Reading the interface of a minibinder against ribosomal protein uS9

The starting design is an 81-residue minibinder that lays its third strand alongside a strand of its target, the small ribosomal subunit protein uS9 from Actinomycetes. Backbone hydrogen bonds join the two, while the binder's first helix and nearby loops cover the adjoining surface. All structures and binding effects here are computed, not measured, and may be mistaken.

Target sequence: MTETTPAPQTPAAPAGPAQSFVLERPIQTVGRRKEAVVRVRLVPGTGKFDLNGRSLEDYFPNKVHQQLIKAPLVTVDRVESFDIFAHLGGGGPSGQAGALRLGIARALILVSPEDRPALKKAGFLTRDPRATERKKYGLKKARKAPQYSKR

Starting binder sequence: GEEEEDEDGTLRFIFKGQKIEVNIITPEIVYITSVLAPGEEDVSEEDFNTYDKIINLIRENKDDPDFDYRKEIQKILDENQ

Backbone model:
Amino acid sequence: MTETTPAPQTPAAPAGPAQSFVLERPIQTVGRRKEAVVRVRLVPGTGKFDLNGRSLEDYFPNKVHQQLIKAPLVTVDRVESFDIFAHLGGGGPSGQAGALRLGIARALILVSPEDRPALKKAGFLTRDPRATERKKYGLKKARKAPQYSKR
Amino acid sequence: GEEEEDEDGTLRFIFKGQKIEVNIITPEIVYITSVLAPGEEDVSEEDFNTYDKIINLIRENKDDPDFDYRKEIQKILDENQ
């Protein structure tokens, strides 16, 4: 539990609802997924999206993409807790949607590390399944960052 | 918090007094996440350029299984304080 006598912020029992933590400053994520580049900011808000100046539905008319992008937020029950501002470039719509989803998931972990297991189990912290399967080329042997071996 | 969390390709650093996470899913899928500095509403263009250098470094070395990402990323961060 974060130490928190400073403000009348968190009530004692944070679980469940979106207010188990206080976000004082925006979270940013800069990322690349193949040809798609994203710059994402999460700020406290009401669930609005601003994607290259457009709403979620305007930028991604395909409902499947909209659901894919929101999935990390739905999984941790924070859909209406943040406004999301993003600059998207490169790739196509499906690539950009996947890149944005992963960027959102990574930002959520910084907001609340307790959400990491749920996001990991749901698969949001890995690359798009349709991308090259890492296990096909270098299963566990080609793992690039085993600084102290098998972790 | 978690120190030294390298699980799932995550490397952690301090850059300009803030913790950043470099998440390497594959060399072609890399994310850099941090809390913005006090008073900042967006990542600065200078910091974005630094992050872009890191992302490109990782991609350019995708075929070198012995490439030390932690060391080389630290060098970029140190050079761009």

Each design is compared with the reference, the best design so far. Residues belong to the binder unless marked as the target's.

Ile25 rests against target Thr126 and Arg127, Ile32 pairs with the backbone of target Val30, Thr33 hydrogen-bonds to target Thr29, and Asp42 forms a salt bridge with target Arg41. Do Ile25Val, Ile32Phe, Thr33Gln and Asp42Met improve binding? No, predicted binding is far worse. No reliable pose emerges, though two larger side chains may crowd the paired strands.

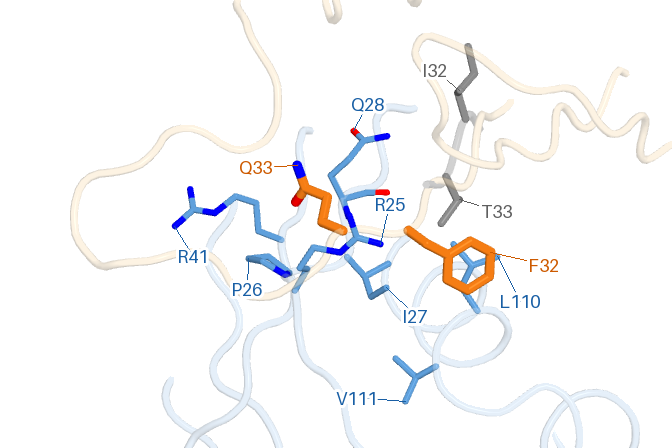
Thr33Gln and Ile32Phe, with old side chains gray, new ones orange, and target residues including Ile27, Gln28 and Leu110 blue. In every panel, a dashed line is a polar contact in that particular model; only those that persist from model to model count as bonds in the text.

After Ile25Met and Asp42Ala, which alter the same contacts with target Thr126, Arg127 and Arg41, how well does the binder bind? Probably much less well. Its placement is uncertain, and either the flexible methionine or the missing charge could contribute.

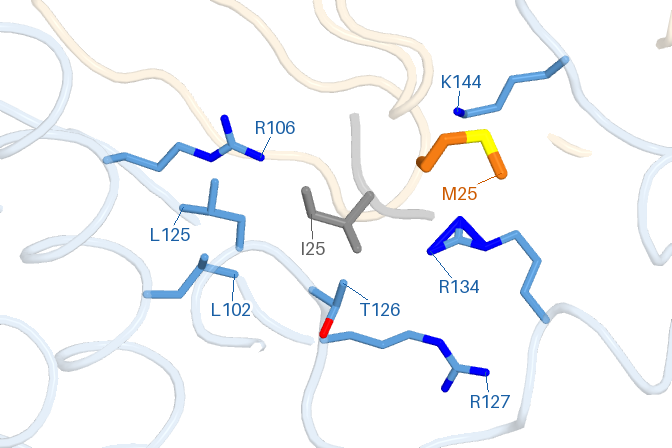
Ile25Met, shown with target Leu125, Thr126 and Arg127.

Gly9 and Pro27 make no lasting target contact, Glu28 pairs with the backbone of target Lys34, and Ser34 bonds to target Gln28 through both backbone and side chain. Would Gly9Glu, Pro27Asn, Glu28Asp and Ser34Thr improve on the reference? No, the prediction is a setback. The backbone bonds survive, but position 34 loses its side-chain bond, and Asp42 trades target Arg41 for target Gln28. No single cause stands out.

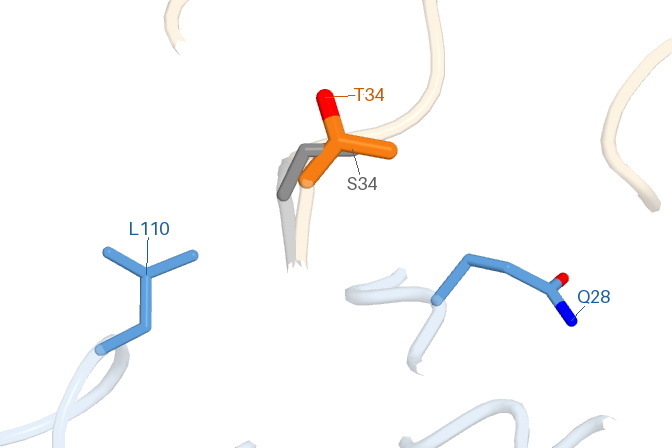
Ser34Thr, shown with target Gln28 and Leu110.

In the loop after the third strand, Pro38 leans on target Arg25 and Glu40 grazes target Pro26. Are Pro38Lys and Glu40Gln tolerated without loss of affinity? Yes, and predicted affinity even improves, making this the reference. Both new residues only brush the target, while Arg59 gains a hydrogen bond to the backbone of target Lys34. The local contacts do not explain the gain.

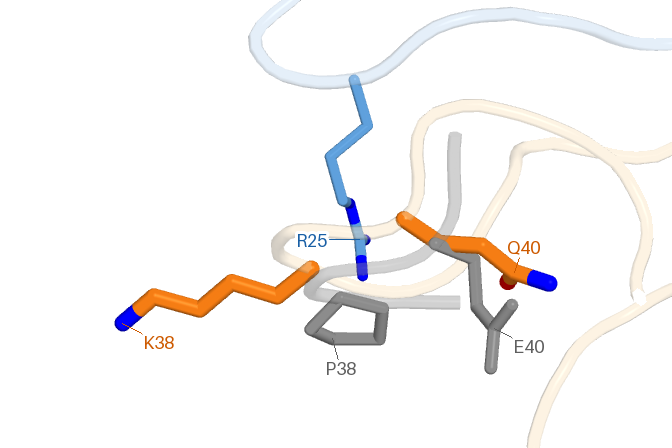
Pro38Lys and Glu40Gln, shown with target Arg25.

Ile29 lies against target Arg33, Ser34 bonds to target Gln28, and the helix residue Ile55 covers target Val30, Gly31 and Arg32. Do Ile29Asp, Ser34Arg and Ile55Phe weaken binding? No, they are predicted to strengthen it, and all three carry forward. Asp29 adds a salt bridge to target Arg127, Arg34 keeps only the backbone bond, and Phe55 covers the same patch as before. An acid among arginines and a broad ring over a glycine may both help.

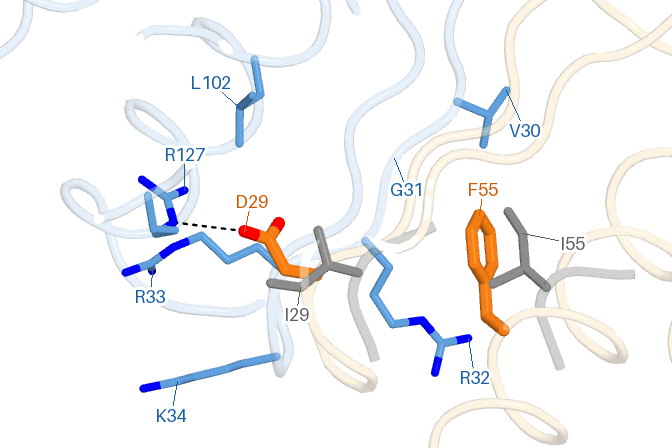
Ile55Phe and Ile29Asp, shown with target Val30, Gly31, Arg32, Arg33 and Arg127.

Asp8 now forms salt bridges with target Arg106 and Arg116, and Tyr31 nestles among target Thr29, Gly31, Ala99, Leu102 and Gly103. Ile32 pairs with target Val30, and Arg59 sits near the like charge of target Arg32. Would Asp8Gly, Tyr31Ile, Ile32His and Arg59Met leave the design binding any differently? Yes, far more weakly in the prediction, with no dependable pose. Losing the ring and the salt bridges is a plausible cause.

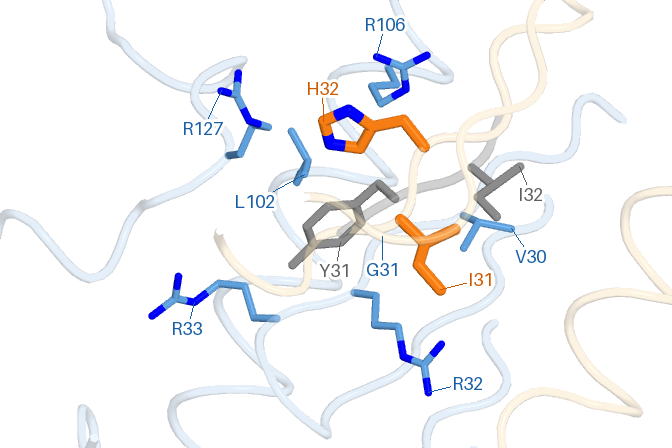
Tyr31Ile and Ile32His, shown with target Val30, Gly31 and Leu102.

Asn23 touches target Arg106, Tyr31 fills its hollow between the target's strand and helix, and target Arg32 is held by Val30's backbone and Asp52's charge. Do Asn23Trp, Val30Trp, Tyr31Leu and Asp52Gln make the design bind better? No, it is expected to bind much worse. The complex is poorly defined; two tryptophans may be too bulky, and leucine may fit the hollow badly.

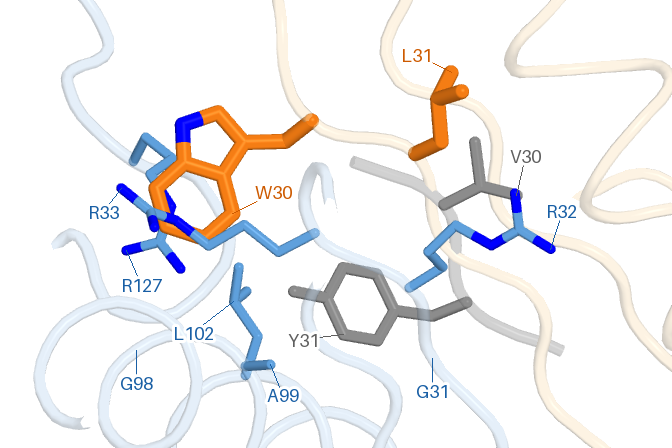
Val30Trp and Tyr31Leu, shown with target Gly31, Arg32, Ala99 and Leu102.

Tyr31 and Thr33 both contact target Thr29, and Phe55 lies over target Val30 through Arg32. How well does the design bind after Tyr31Pro, Thr33Asp and Phe55Arg? Probably far less well, and no trustworthy pose is found. Proline lacks a backbone amide hydrogen and tends to distort strands, so it may upset the pairing.

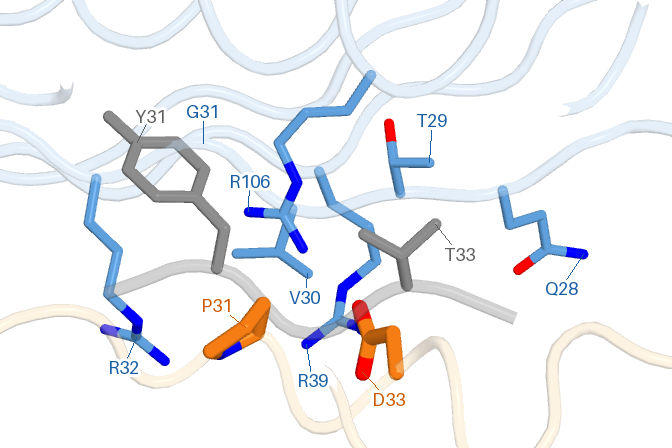
Tyr31Pro and Thr33Asp, shown with target Thr29, Val30 and Gly31.

Glu7 skims target Arg116, Asp8 pairs with that arginine and target Arg106, and Thr33 bonds to target Thr29. Would adopting Glu7Asp, Asp8Tyr and Thr33Ser be an improvement? No, it is a large computed setback. The binder shifts, Asp7 has no stable partner, and Tyr8 just reaches target Lys135. Ser33 keeps its hydrogen bond, so suspicion falls on the lost salt bridges.

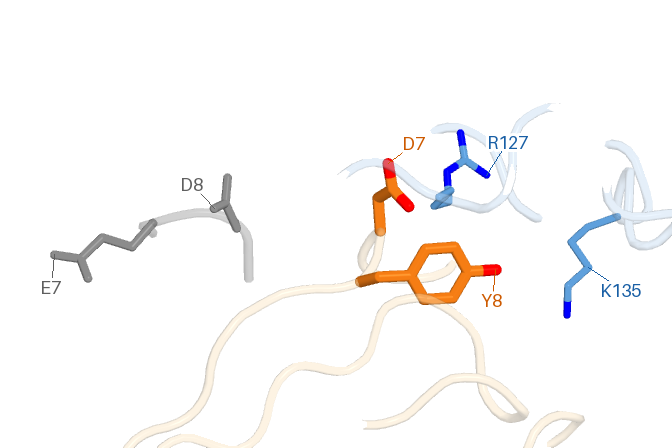
Asp8Tyr and Glu7Asp, shown with target Arg127 and Lys135.

With Glu7 near target Arg116, Tyr31 in its hollow and Ile32 paired with target Val30, can the binder take Glu7Leu, Tyr31Glu and Ile32Tyr without losing affinity? No, predicted affinity falls sharply. There is no settled pose to inspect, but burying a charge in a largely nonpolar hollow is likely costly.

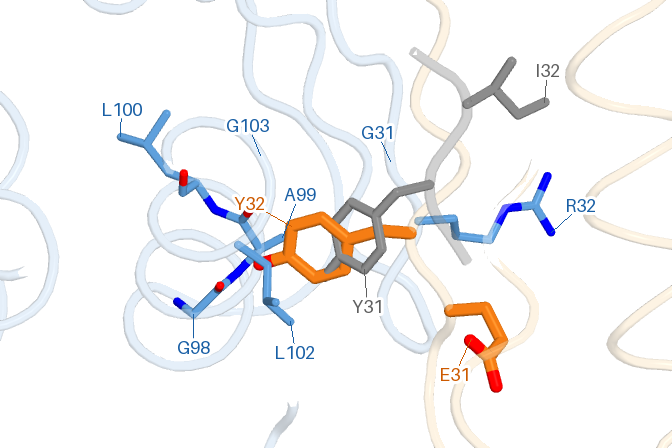
Tyr31Glu and Ile32Tyr, shown with target Gly31, Ala99, Leu102 and Gly103.

Gln18 has no regular target partner, Lys38 brushes target Glu24 and Arg25, and target Arg32 takes a salt bridge from Asp52 and a hydrogen bond from Asn56. Do Gln18Val, Lys38Pro, Asp52Met and Asn56Asp weaken binding? No, modelled binding strengthens, and this becomes the reference. The restored Pro38 rests on target Arg25. Asp56 takes over the salt bridge to target Arg32, which Met52 touches lightly and Phe55's backbone now hydrogen-bonds. The acid may be better placed one helical turn along.

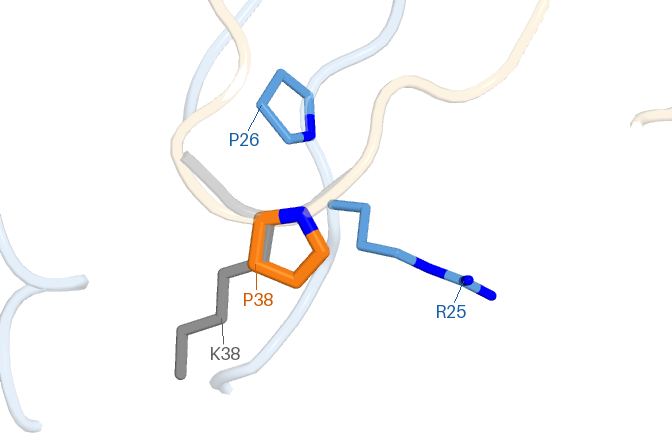
Lys38Pro, shown with target Arg25 and Pro26.

Ile25 now only skims the target loop around Thr126, Ile32 pairs with target Val30, Glu41 contacts target Arg41, and Asp42 engages target Gln28 and Arg39. Would Ile25Val, Ile32Val, Glu41Asp and Asp42Asn change binding? No, it is predicted to be essentially the same, so the reference stays. The pose shifts, but Val32 keeps the pairing. Asp41 gains a salt bridge to target Arg41, perhaps offsetting the one Asn42 loses with target Arg39.

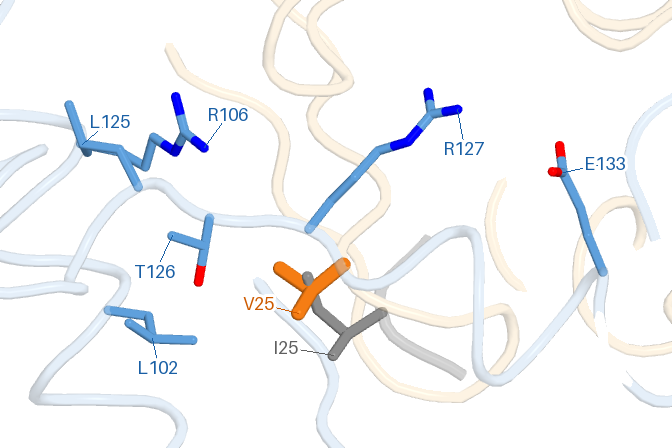
Ile25Val, shown with target Leu102, Thr126 and Arg127.

Tyr31 occupies its hollow, Leu36 lies against target Pro26, Gln28 and Arg41, and Tyr51 meets target Val30. Do Tyr31Met, Leu36Arg and Tyr51Phe improve binding? No, computed binding is far worse. Phe51 keeps its contact, but Met31 misses target Ala99, Arg36 packs against target Gln28 alone, and Thr33 and Glu41 lose hydrogen bonds. The missing ring or a positive charge beside target Arg41 could be responsible.

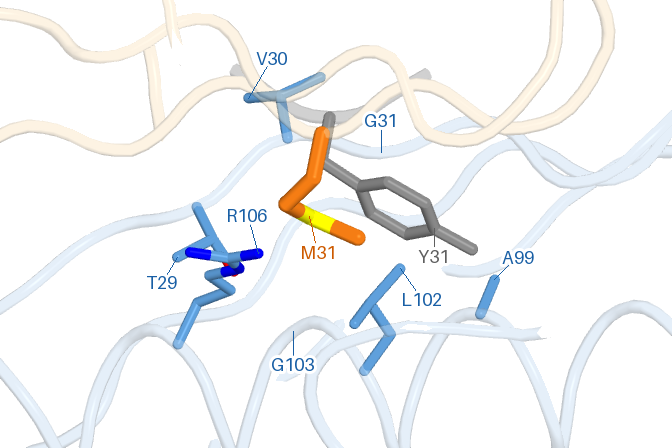
Tyr31Met, shown with target Thr29, Gly31, Ala99, Leu102 and Gly103.

Asn23 meets target Arg106, Val30 pairs with target Arg32, Val35 rests on target Arg25 and Ile27, and Glu45 grazes target Arg39. After Asn23Gln, Val30Asn, Val35Ile and Glu45Gln, how does the design bind? Probably much less well, with no clear placement. Asparagine favors strands less than valine does, which may loosen the pairing.

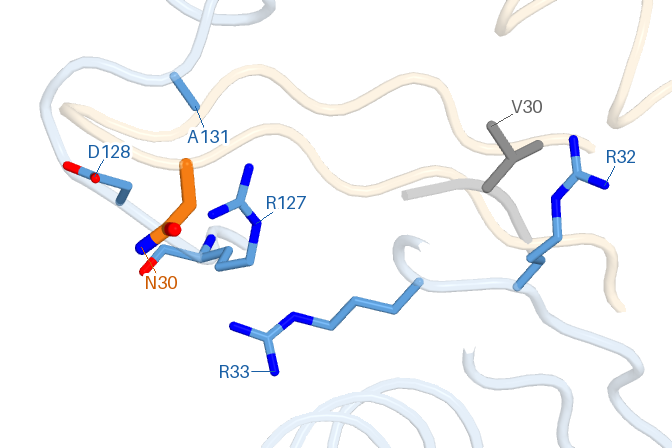
Val30Asn, shown with target Arg32, Arg33 and Arg127.

Ile25 lies loosely by target Thr126 and Glu41 against target Arg41, while Gly39 and Pro65 lack consistent contacts. Would Ile25Asp, Gly39Ser, Glu41Gln and Pro65Glu improve on the reference? No, a large setback is predicted. The binder moves, Asp25 and Glu65 make only glancing contacts, Gln41 keeps just its backbone bond, and Asp42 loses its bridge to target Arg39. Position 25 may prefer a nonpolar side chain.

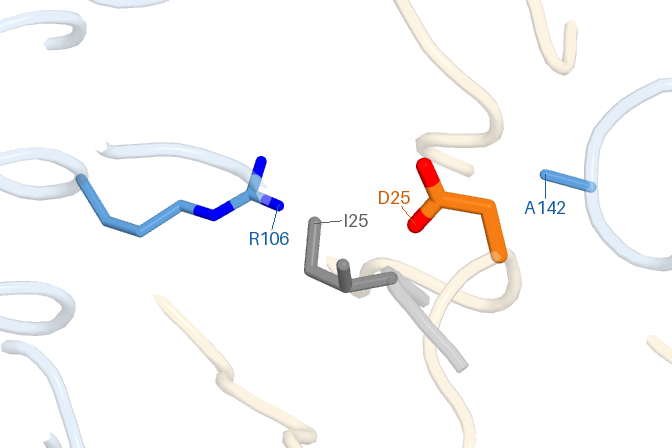
Ile25Asp, shown with target Arg106 and Ala142.

Ile25 and Thr26 both brush target Ala131, and Thr33 contacts target Thr29 and Leu110. Are Ile25Leu, Thr26Asp and Thr33Ser tolerated without loss of affinity? No, predicted affinity drops. Leu25 settles on target Thr132, Asp26 finds no lasting partner, and Ser33 keeps both contacts, which leaves the loss unexplained.

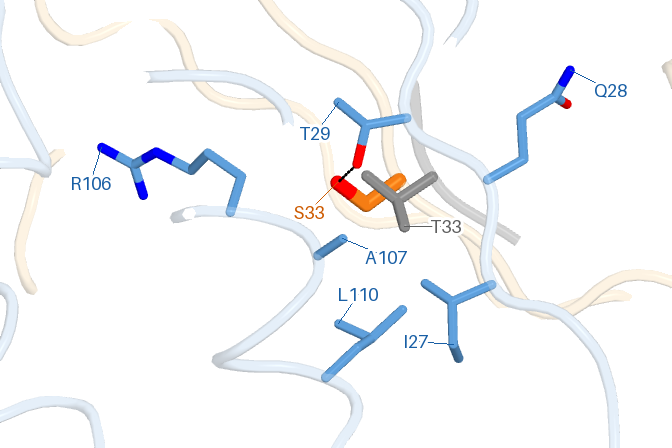
Thr33Ser, shown with target Thr29 and Leu110.

The best design overall carries the replacements Gln18Val, Ile29Asp, Ser34Arg, Glu40Gln, Asp52Met, Ile55Phe and Asn56Asp. It is predicted to bind far better than the start, with a confidently modelled interface.

Final binder sequence: GEEEEDEDGTLRFIFKGVKIEVNIITPEDVYITRVLAPGQEDVSEEDFNTYMKIFDLIRENKDDPDFDYRKEIQKILDENQ

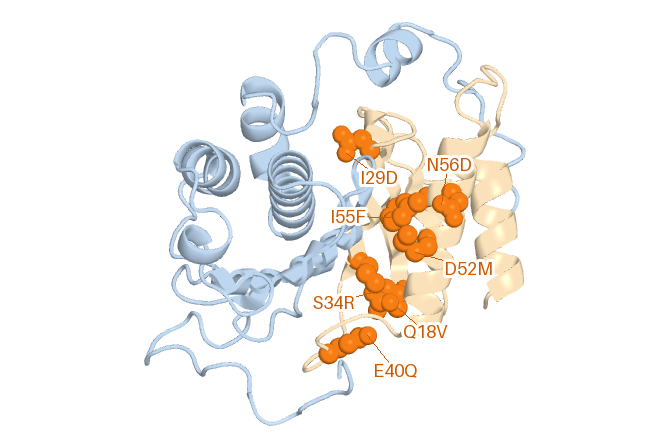
The final complex, with the target pale blue, the binder pale orange and side chains that differ from the start as orange spheres.

The predictions favor a binder whose residues 28 to 36 pair with the target's backbone. Because replacements always come in groups, individual preferences are inferences. Along that stretch they point to strand-forming valine at 30, isoleucine or valine at 32, tyrosine at 31 for the hollow, a small hydroxyl side chain at 33, and nonpolar residues at 35 and 36. On the helix, aromatic rings at 48, 51 and 55 cover target Val30.

Around this core, the predictions favor acids facing the target's arginines: Asp8 by target Arg106, Asp29 by target Arg33, Asp56 by target Arg32, and an acid at 41 or 42. They disfavor designs that replace Tyr31, put bulky rings at 30 or 32, bring proline into the strand, or remove the acid at 8.